The target is a putative acyl carrier protein from Pseudomonas, and the sequence below may be only one domain of it.

Target sequence: MDKKTTIKHWLVAYIADLVGIDQAEVAQDVPFSTFGLDSAAVIGMTGDLSDWLSTEIDPTVVYEHPTIEALATHAWEASETAAA

Starting design, a nanobody whose residues are numbered straight along the chain: EVQLVESGGGLVQAGGSLRLSCAASGRGFFRYAIGWFRQAPGKERTFVARINSIDGDTYYADSVKGRFTISRDNAKNTVYLQMNSLKPEDTAIYYCAAVKGIDAPDNFDYWGQGTQVTVSS

Every structure and every outcome here was computed: a structure prediction model scored each interface, and nothing was tested at the bench.

## Arg31 to Met and Lys100 to Phe

The first design made two mutations in the starting nanobody, Arg31 to Met in CDR1 and Lys100 to Phe in CDR3, and it came out far ahead in the prediction. The starting design had no pose the model was sure of, so the old contacts of Arg31 and Lys100 can't be read. In the new model, Met31 sits against the target's Trp10 and Tyr14, and its backbone hydrogen-bonds to Trp52. Phe100 lies against Asp51 and Trp52. A likely reason for the gain is that uncharged, greasy side chains suit the target's exposed aromatic rings. The two mutations were made together, so neither can claim the credit. Both were kept, and this design became the parent.

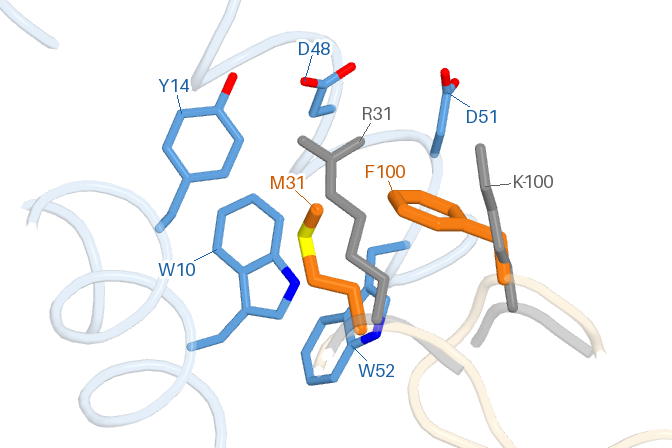
Arg31 to Met and Lys100 to Phe, with the old side chains in gray, the new ones in orange and the target's Trp10, Tyr14, Asp48, Asp51 and Trp52 in blue. These views use one predicted model apiece and draw its polar contacts as dashes; the text counts only contacts that most of the models share.

## Ser53 to Ala

Changing Ser53 in CDR2 to Ala is expected to hurt badly: the design scored far below the parent. In the parent, Ser53 made only slight contact with the target's Trp52. With Ala53 the model no longer settled on a confident placement, so there are no new contacts to compare. The swap removes one small polar group, and so light a touch doesn't explain so large a drop. Ser53 stayed.

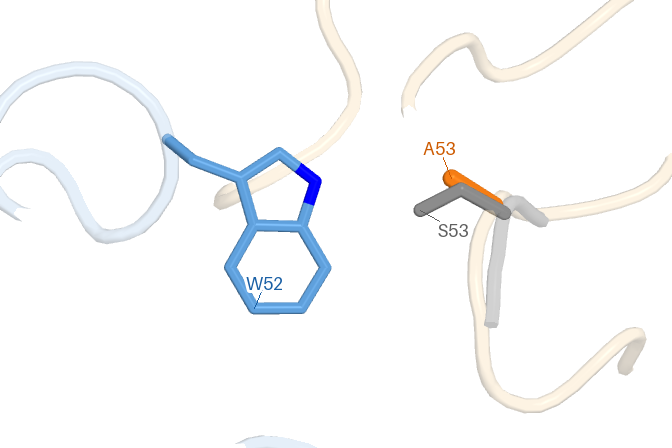
Ser53 to Ala, laid onto the earlier design's pose, beside the target's Trp52.

## Asp55 to Leu and Gly101 to Leu

This design paired Asp55 to Leu in CDR2 with Gly101 to Leu in CDR3, and its modelled interface deteriorated sharply. In the parent, Asp55 rested against the target's Met1, while the backbone of Gly101 hydrogen-bonded to Trp52. Neither contact could be read with any confidence in the new design. Losing the negative charge of Asp55 may matter, although its contact with Met1, a greasy residue, doesn't show why. The pair leaves open which mutation did the damage. The parent was unchanged.

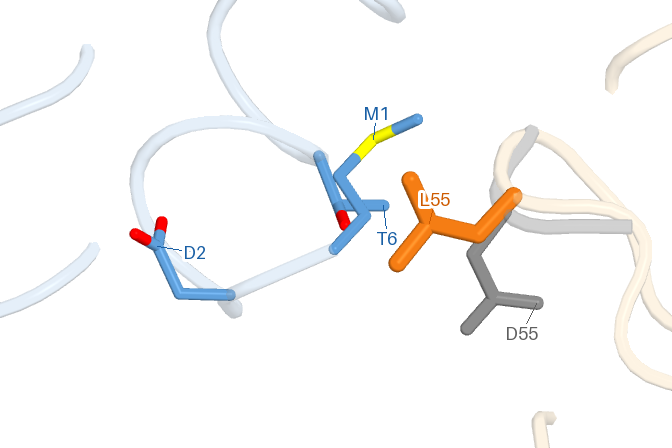
Asp55 to Leu, laid onto the earlier design's pose, near the target's Met1, Asp2 and Thr6.

## Ile54 to Ser and Gly101 to Tyr

Here Ile54 in CDR2 became Ser and Gly101 became Tyr. The design scored far below the parent. Ile54 had been one of the best-connected residues in the nanobody, lying against the target's Thr6, His9, Trp10 and Trp52, and Gly101 had offered its backbone hydrogen bond to Trp52. The model lost its certainty about where both residues sit. Serine is smaller and more polar than isoleucine, so it probably covers the two tryptophans poorly. Tyr101 may have contributed too, and this design can't separate them. Neither mutation was carried forward.

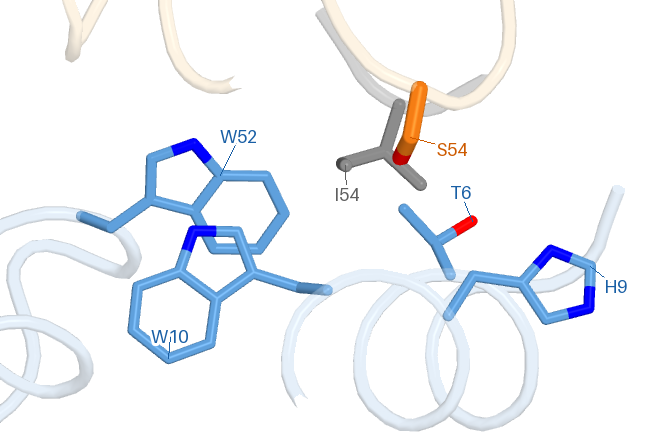
Ile54 to Ser, laid onto the earlier design's pose, with the target's Thr6, His9, Trp10 and Trp52.

## Arg27 to Trp and Phe30 to His

Two CDR1 mutations, Arg27 to Trp and Phe30 to His, are together predicted to weaken binding by a wide margin. The parent's Arg27 formed a salt bridge with the target's Asp17, and Phe30 lay against Ala13, Tyr14 and Asp17. The new design had no dependable pose. Tryptophan carries no charge, so it can't replace the salt bridge, which is a plausible part of the loss. Histidine is also smaller and more polar than phenylalanine, and the result doesn't divide the blame. Arg27 and Phe30 both stayed.

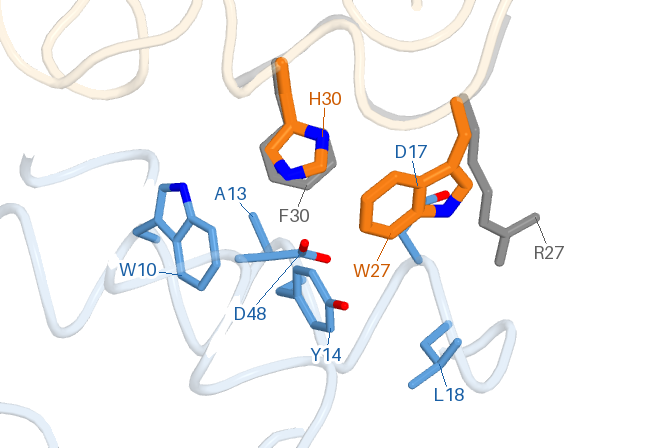
Arg27 to Trp and Phe30 to His, with the target's Trp10, Ala13, Tyr14, Asp17, Leu18 and Asp48.

## Asp55 to Leu

This design made Asp55 to Leu alone, without any change at Gly101. It still fell far behind the parent in the prediction. The contact between Asp55 and the target's Met1 was again replaced by an uncertain pose. This mutation is therefore enough by itself to bring a large predicted loss, though what Leu101 added in the earlier pair remains unknown. Leucine is close to aspartate in size but has no charge, so the missing charge is the likelier culprit. The parent kept Asp55.

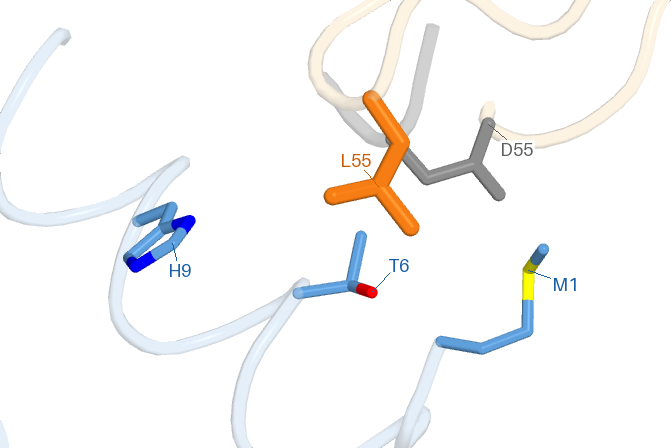
Asp55 to Leu, with the target's Met1, Thr6 and His9.

## Phe30 to Trp and Phe100 to Leu

With Phe30 changed to Trp and Phe100 to Leu, the design scored below the parent, a clear loss but not a collapse. The model still placed it with confidence, so the contacts can be compared. Trp30 kept Ala13 and Tyr14 and gained the target's Trp10, but it lost Asp17. Leu100 held on to Trp52 and let go of Asp51. Elsewhere, Met31 lost its contact with Tyr14. Leucine is smaller than phenylalanine and has no ring, which may explain the thinner contact at position 100. The mutations weren't tested apart, and both were dropped.

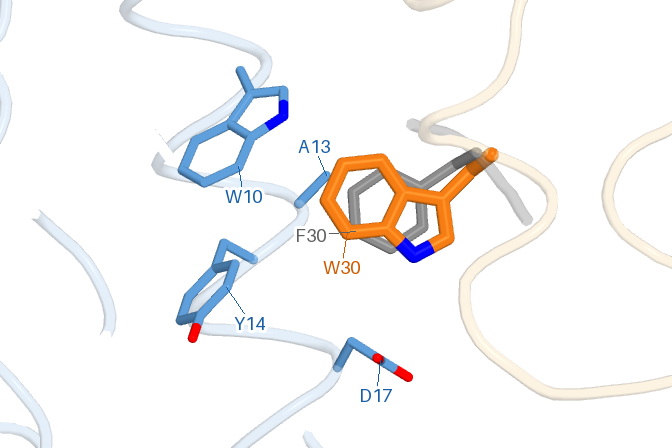
Phe30 to Trp, with the target's Trp10, Ala13, Tyr14 and Asp17.

## Ser53 to Asn

Ser53 was changed again, this time to Asn, and the modelled interface deteriorated badly. The parent's Ser53 had only light contact with the target's Trp52, and Asn53 came without a trustworthy pose. Asparagine stays polar but is larger than serine, so crowding is possible. Still, the smaller Ala53 did just as poorly in this parent, and size alone can't account for both. The contacts leave this one unexplained, and Ser53 remained.

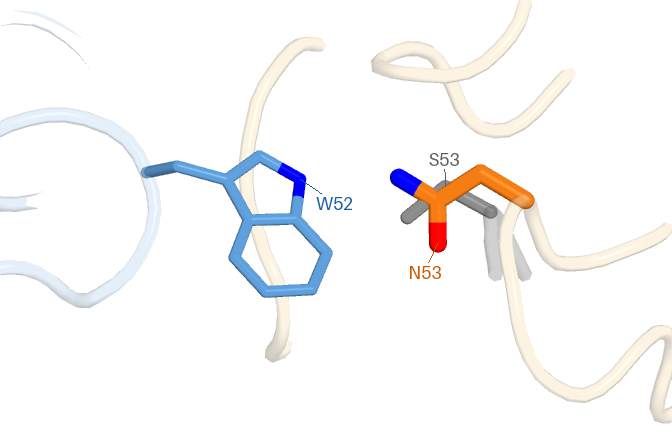
Ser53 to Asn, beside the target's Trp52.

## Ile102 to Leu

Ile102 in CDR3 became Leu, a single and gentle mutation, and the design came out behind the parent by a clear but moderate margin. Ile102 had touched the target's Lys3, Thr6, Trp52 and Leu53, and it shared a backbone-to-backbone hydrogen bond with Trp52. Leu102 kept that bond along with Lys3 and Trp52, but lost Thr6 and Leu53. The two side chains are equally greasy and equal in size, so the difference probably lies in shape: isoleucine branches closer to the backbone. Ile102 was retained.

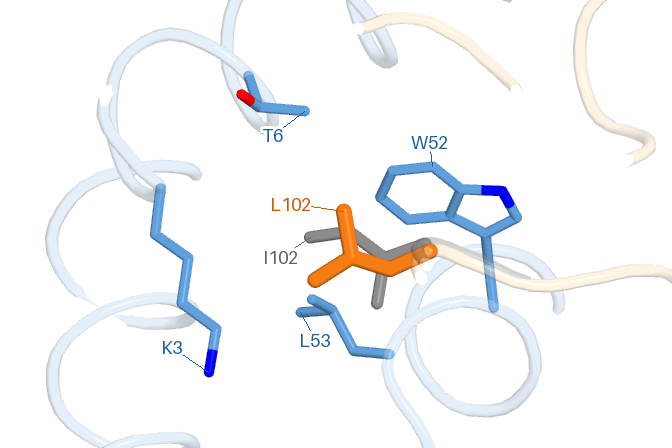
Ile102 to Leu, with the target's Lys3, Thr6, Trp52 and Leu53.

## Ile54 to Arg and Phe100 to Leu

This design combined Ile54 to Arg with Phe100 to Leu, and it is expected to hurt binding severely. The parent's Ile54 lay against Thr6, His9, Trp10 and Trp52 of the target, and Phe100 against Asp51 and Trp52. No reliable pose survived the two mutations. Arginine brings a long, charged side chain to a spot where a compact greasy one had been resting on tryptophans, a likely mismatch. Leu100 had already appeared in a design with a milder loss, which points suspicion at Arg54 without proving it. The parent stood.

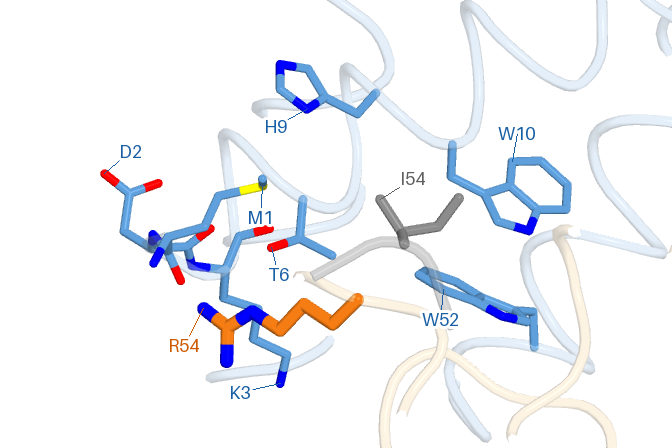
Ile54 to Arg, laid onto the earlier design's pose, with the target's Met1, Asp2, Lys3, Thr6, His9, Trp10 and Trp52.

## Phe30 to Tyr and Gly101 to Asp

Phe30 to Tyr was paired with Gly101 to Asp, and the design scored far below the parent. Phe30 had been in contact with the target's Ala13, Tyr14 and Asp17, and the Gly101 backbone had been hydrogen-bonded to Trp52. Neither position could be modelled with confidence afterwards. Tyr30 keeps the aromatic ring and adds only a hydroxyl group, whereas Asp101 introduces a negative charge. That makes Asp101 the more drastic chemical change, but the pair doesn't settle which one mattered. Both were left behind.

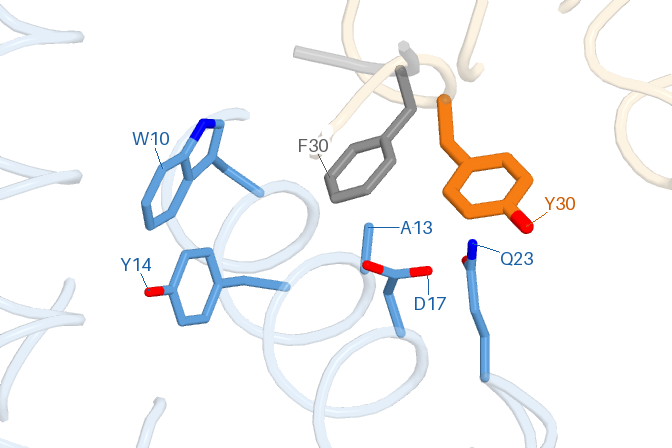
Phe30 to Tyr, with the target's Trp10, Ala13, Tyr14, Asp17 and Gln23.

## Phe100 to Leu and Ile102 to Glu

Two nearby CDR3 residues changed here, Phe100 to Leu and Ile102 to Glu, and together they are predicted to weaken binding greatly. In the parent, Phe100 met the target's Asp51 and Trp52. Ile102 covered Lys3, Thr6, Trp52 and Leu53 and added its backbone bond to Trp52. The new pose was too uncertain to read. Glutamate puts a charge where a greasy side chain had touched Trp52 and Leu53, and that probably costs more than any attraction to Lys3 returns. Leu100 may share the blame. The parent kept both original residues.

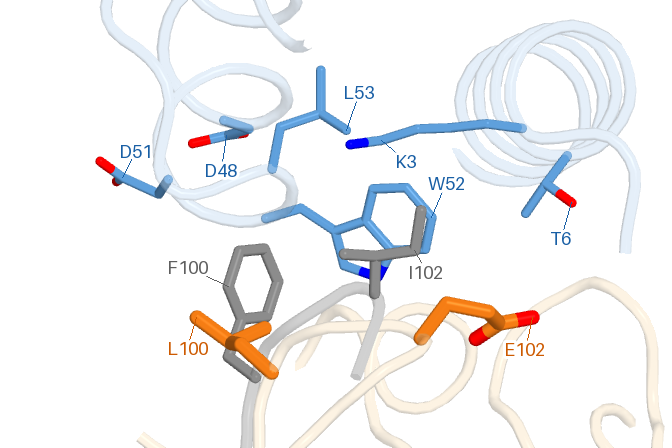
Phe100 to Leu and Ile102 to Glu, with the target's Lys3, Thr6, Asp48, Asp51, Trp52 and Leu53.

## Phe30 to Asn and Gly101 to Tyr

With Phe30 changed to Asn and Gly101 to Tyr, the design fell far behind in the prediction. Phe30's contacts with the target's Ala13, Tyr14 and Asp17, and the Gly101 backbone bond to Trp52, gave way to a pose the model couldn't vouch for. Asparagine is small and polar and has no ring, so it is a poor stand-in for phenylalanine beside Tyr14. Tyr101 was present in another design that failed to hold its pose, but it had a partner there too, so its own effect stays unknown. Neither mutation was kept.

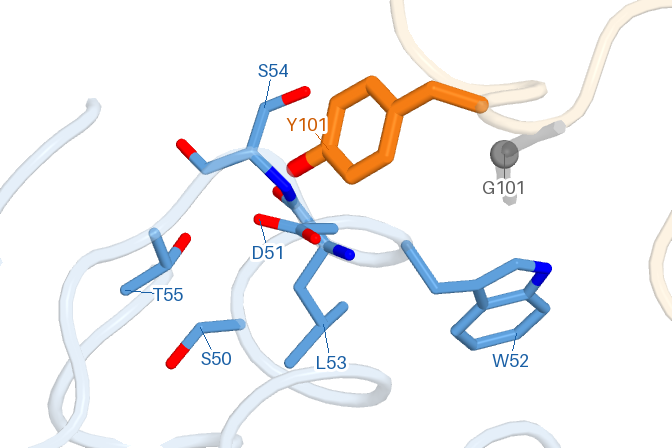
Gly101 to Tyr, laid onto the earlier design's pose, with the target's Ser50, Asp51, Trp52, Leu53, Ser54 and Thr55.

## Gly28 to Lys and Ile102 to Phe

This design changed Gly28 in CDR1 to Lys and Ile102 to Phe, and it scored moderately below the parent. Gly28 had only grazed the target's Asp17. Lys28 reached Tyr14 and formed a salt bridge with Asp48, which looks like a gain on paper. Phe102 kept the backbone bond to Trp52 and the contacts with Lys3 and Thr6, but lost Leu53. Phenylalanine is bulkier than isoleucine and may fit this spot less well, outweighing the new salt bridge. That is a guess, since the two came together. The parent was unchanged.

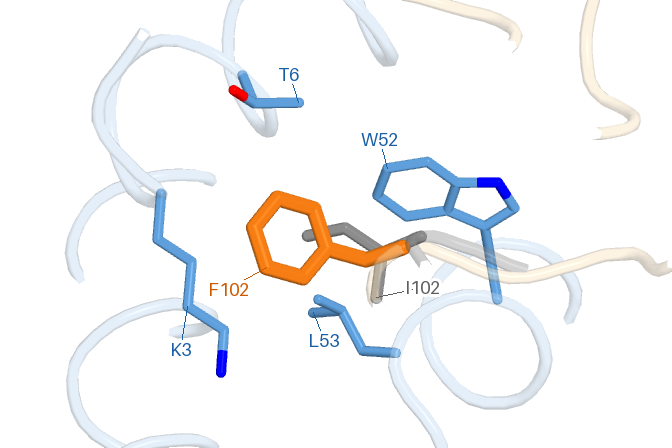
Ile102 to Phe, with the target's Lys3, Thr6, Trp52 and Leu53.

## Gly101 to His and Pro105 to Thr

Gly101 to His and Pro105 to Thr, both in CDR3, came out ahead of the parent by a clear margin. His101 preserved the backbone hydrogen bond to the target's Trp52, and its side chain added one to Ser54, in the loop just after that tryptophan. Phe100 also gained contact with Asp48. Position 105 had no lasting contact with the target before or after. Histidine's polar ring can hydrogen-bond where glycine has no side chain to offer, which may be the source of the improvement, although Thr105 was never tested alone. Both mutations were carried into the new parent.

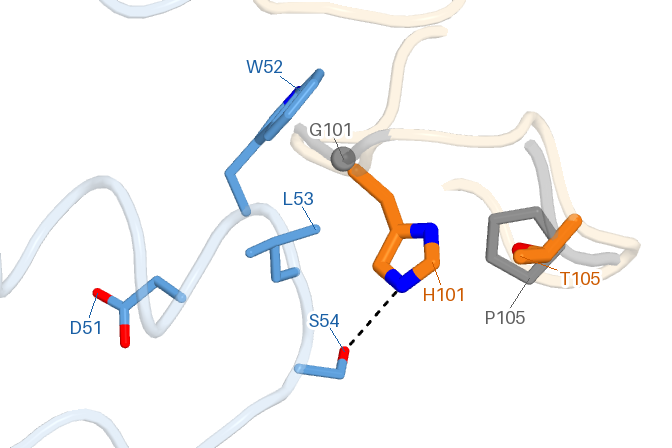
Gly101 to His and Pro105 to Thr, with the target's Asp51, Trp52, Leu53 and Ser54.

## Asp55 to Trp and Ile102 to Thr

Asp55 to Trp and Ile102 to Thr were tried together in the new parent, and the modelled interface deteriorated heavily. Asp55 had been resting on the target's Met1, and Ile102 on Lys3, Thr6, Trp52 and Leu53, with its backbone bonded to Trp52. No confident contacts remained. Tryptophan, like leucine before it, removes the charge at position 55, which fits the earlier loss there. Threonine is also more polar than isoleucine, so it may have played a part. The parent kept Asp55 and Ile102.

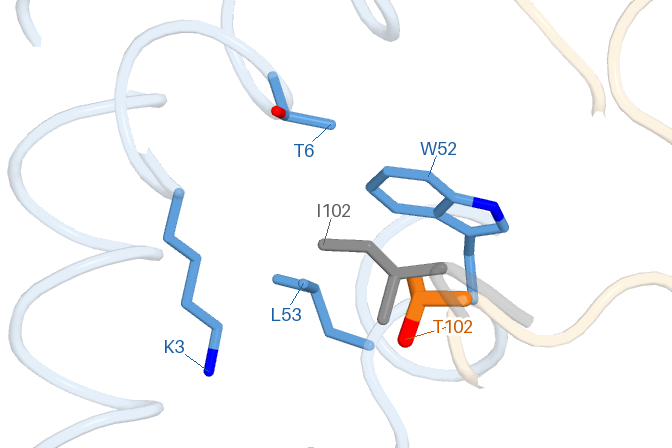
Ile102 to Thr, with the target's Lys3, Thr6, Trp52 and Leu53.

## Ser53 to Ala, in the new parent

Ser53 to Ala returned, now in the parent carrying His101 and Thr105, and this time it is predicted to strengthen binding by a clear margin. Ser53 had been hydrogen-bonded to the target's Trp52 in this parent, and Ala53 merely brushes against it. The contacts alone would suggest a loss, so they don't explain the gain. The same mutation did very badly in the earlier parent, which shows that its predicted effect depends on the residues around it. Ala53 was kept, giving another new parent.

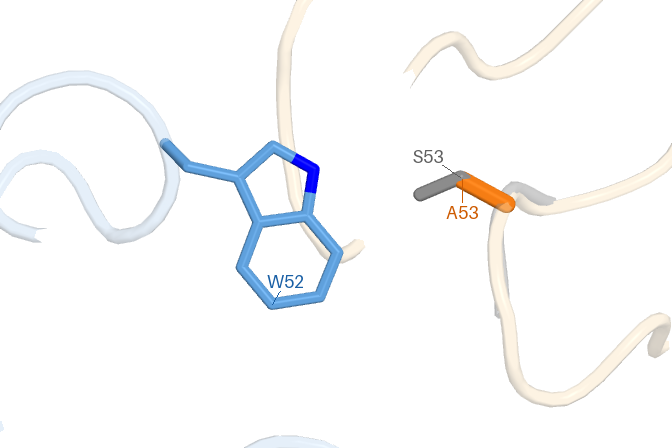
Ser53 to Ala, beside the target's Trp52.

## Met31 to Arg and Phe100 to Leu

The last design put Arg back at position 31 and changed Phe100 to Leu. It scored far below the parent. Met31 had been in contact with the target's Trp10 and Tyr14, with its backbone bonded to Trp52, and Phe100 had touched Asp48, Asp51 and Trp52. The model found no firm pose for the pair. Arginine's charge probably suits the two aromatic residues less well than methionine does, in keeping with the large gain when Arg31 was first replaced, though Phe100 changed on both occasions. Neither mutation was accepted.

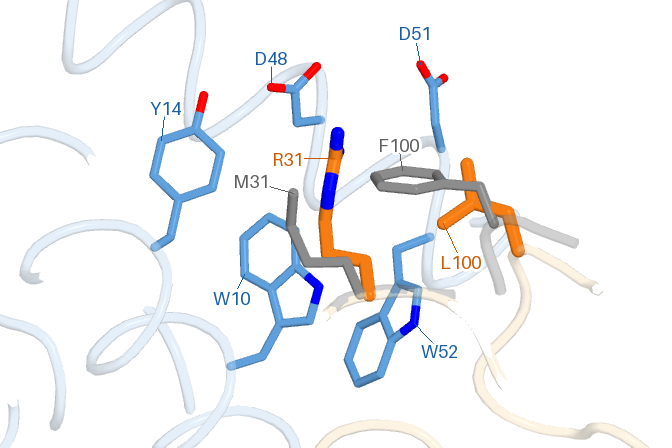
Met31 to Arg and Phe100 to Leu, with the target's Trp10, Tyr14, Asp48, Asp51 and Trp52.

The best design overall is therefore the parent with Met31, Ala53, Phe100, His101 and Thr105, predicted to be far better than the starting nanobody.

Final design: EVQLVESGGGLVQAGGSLRLSCAASGRGFFMYAIGWFRQAPGKERTFVARINAIDGDTYYADSVKGRFTISRDNAKNTVYLQMNSLKPEDTAIYYCAAVFHIDATDNFDYWGQGTQVTVSS

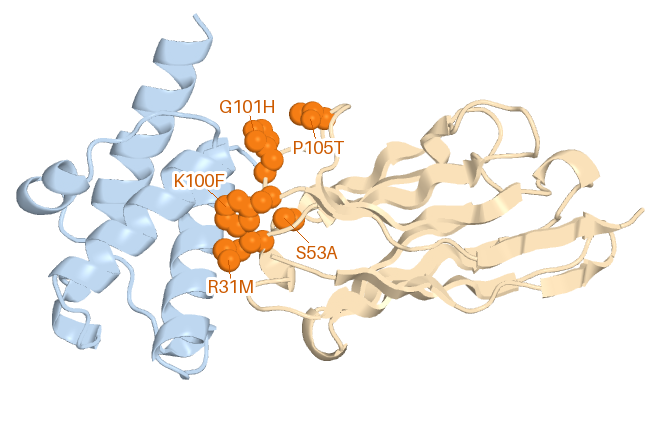
The whole final complex, with the target in pale blue, the binder in pale orange and the side chains that differ from the start as orange spheres.

## What this target wants from a binder

The predictions favor a greasy core set against the target's Trp10, Tyr14 and Trp52. In the binder, Met31, Ile54, Phe100 and Ile102 supply it, with Phe30 alongside at Ala13, Tyr14 and Asp17. Position 102 is the best supported: even Leu, tested alone, cost something, and Phe, Thr and Glu all appeared in designs that lost ground. Ser and Arg at 54, and every replacement tried at 30, also came with losses, but always beside a second mutation. The same holds for Leu at 100.

Around that core, a few polar or charged residues seem to earn their place. Asp55 looks important, since Leu alone was enough for a large predicted loss, even if its contact with Met1 doesn't say why. Arg27 is worth keeping for its salt bridge with Asp17, though it was only tested with a change at Phe30. His101 appears useful for its hydrogen bond to Ser54, while Leu, Tyr and Asp there came only in designs that fared badly.

What the predictions advise against is putting polar or charged side chains in the greasy core, or trusting an added salt bridge to pay for a disturbed one. Position 53 carries a final caution: Ala was harmful in one parent and helpful in another, so a mutation is best judged again when its surroundings change.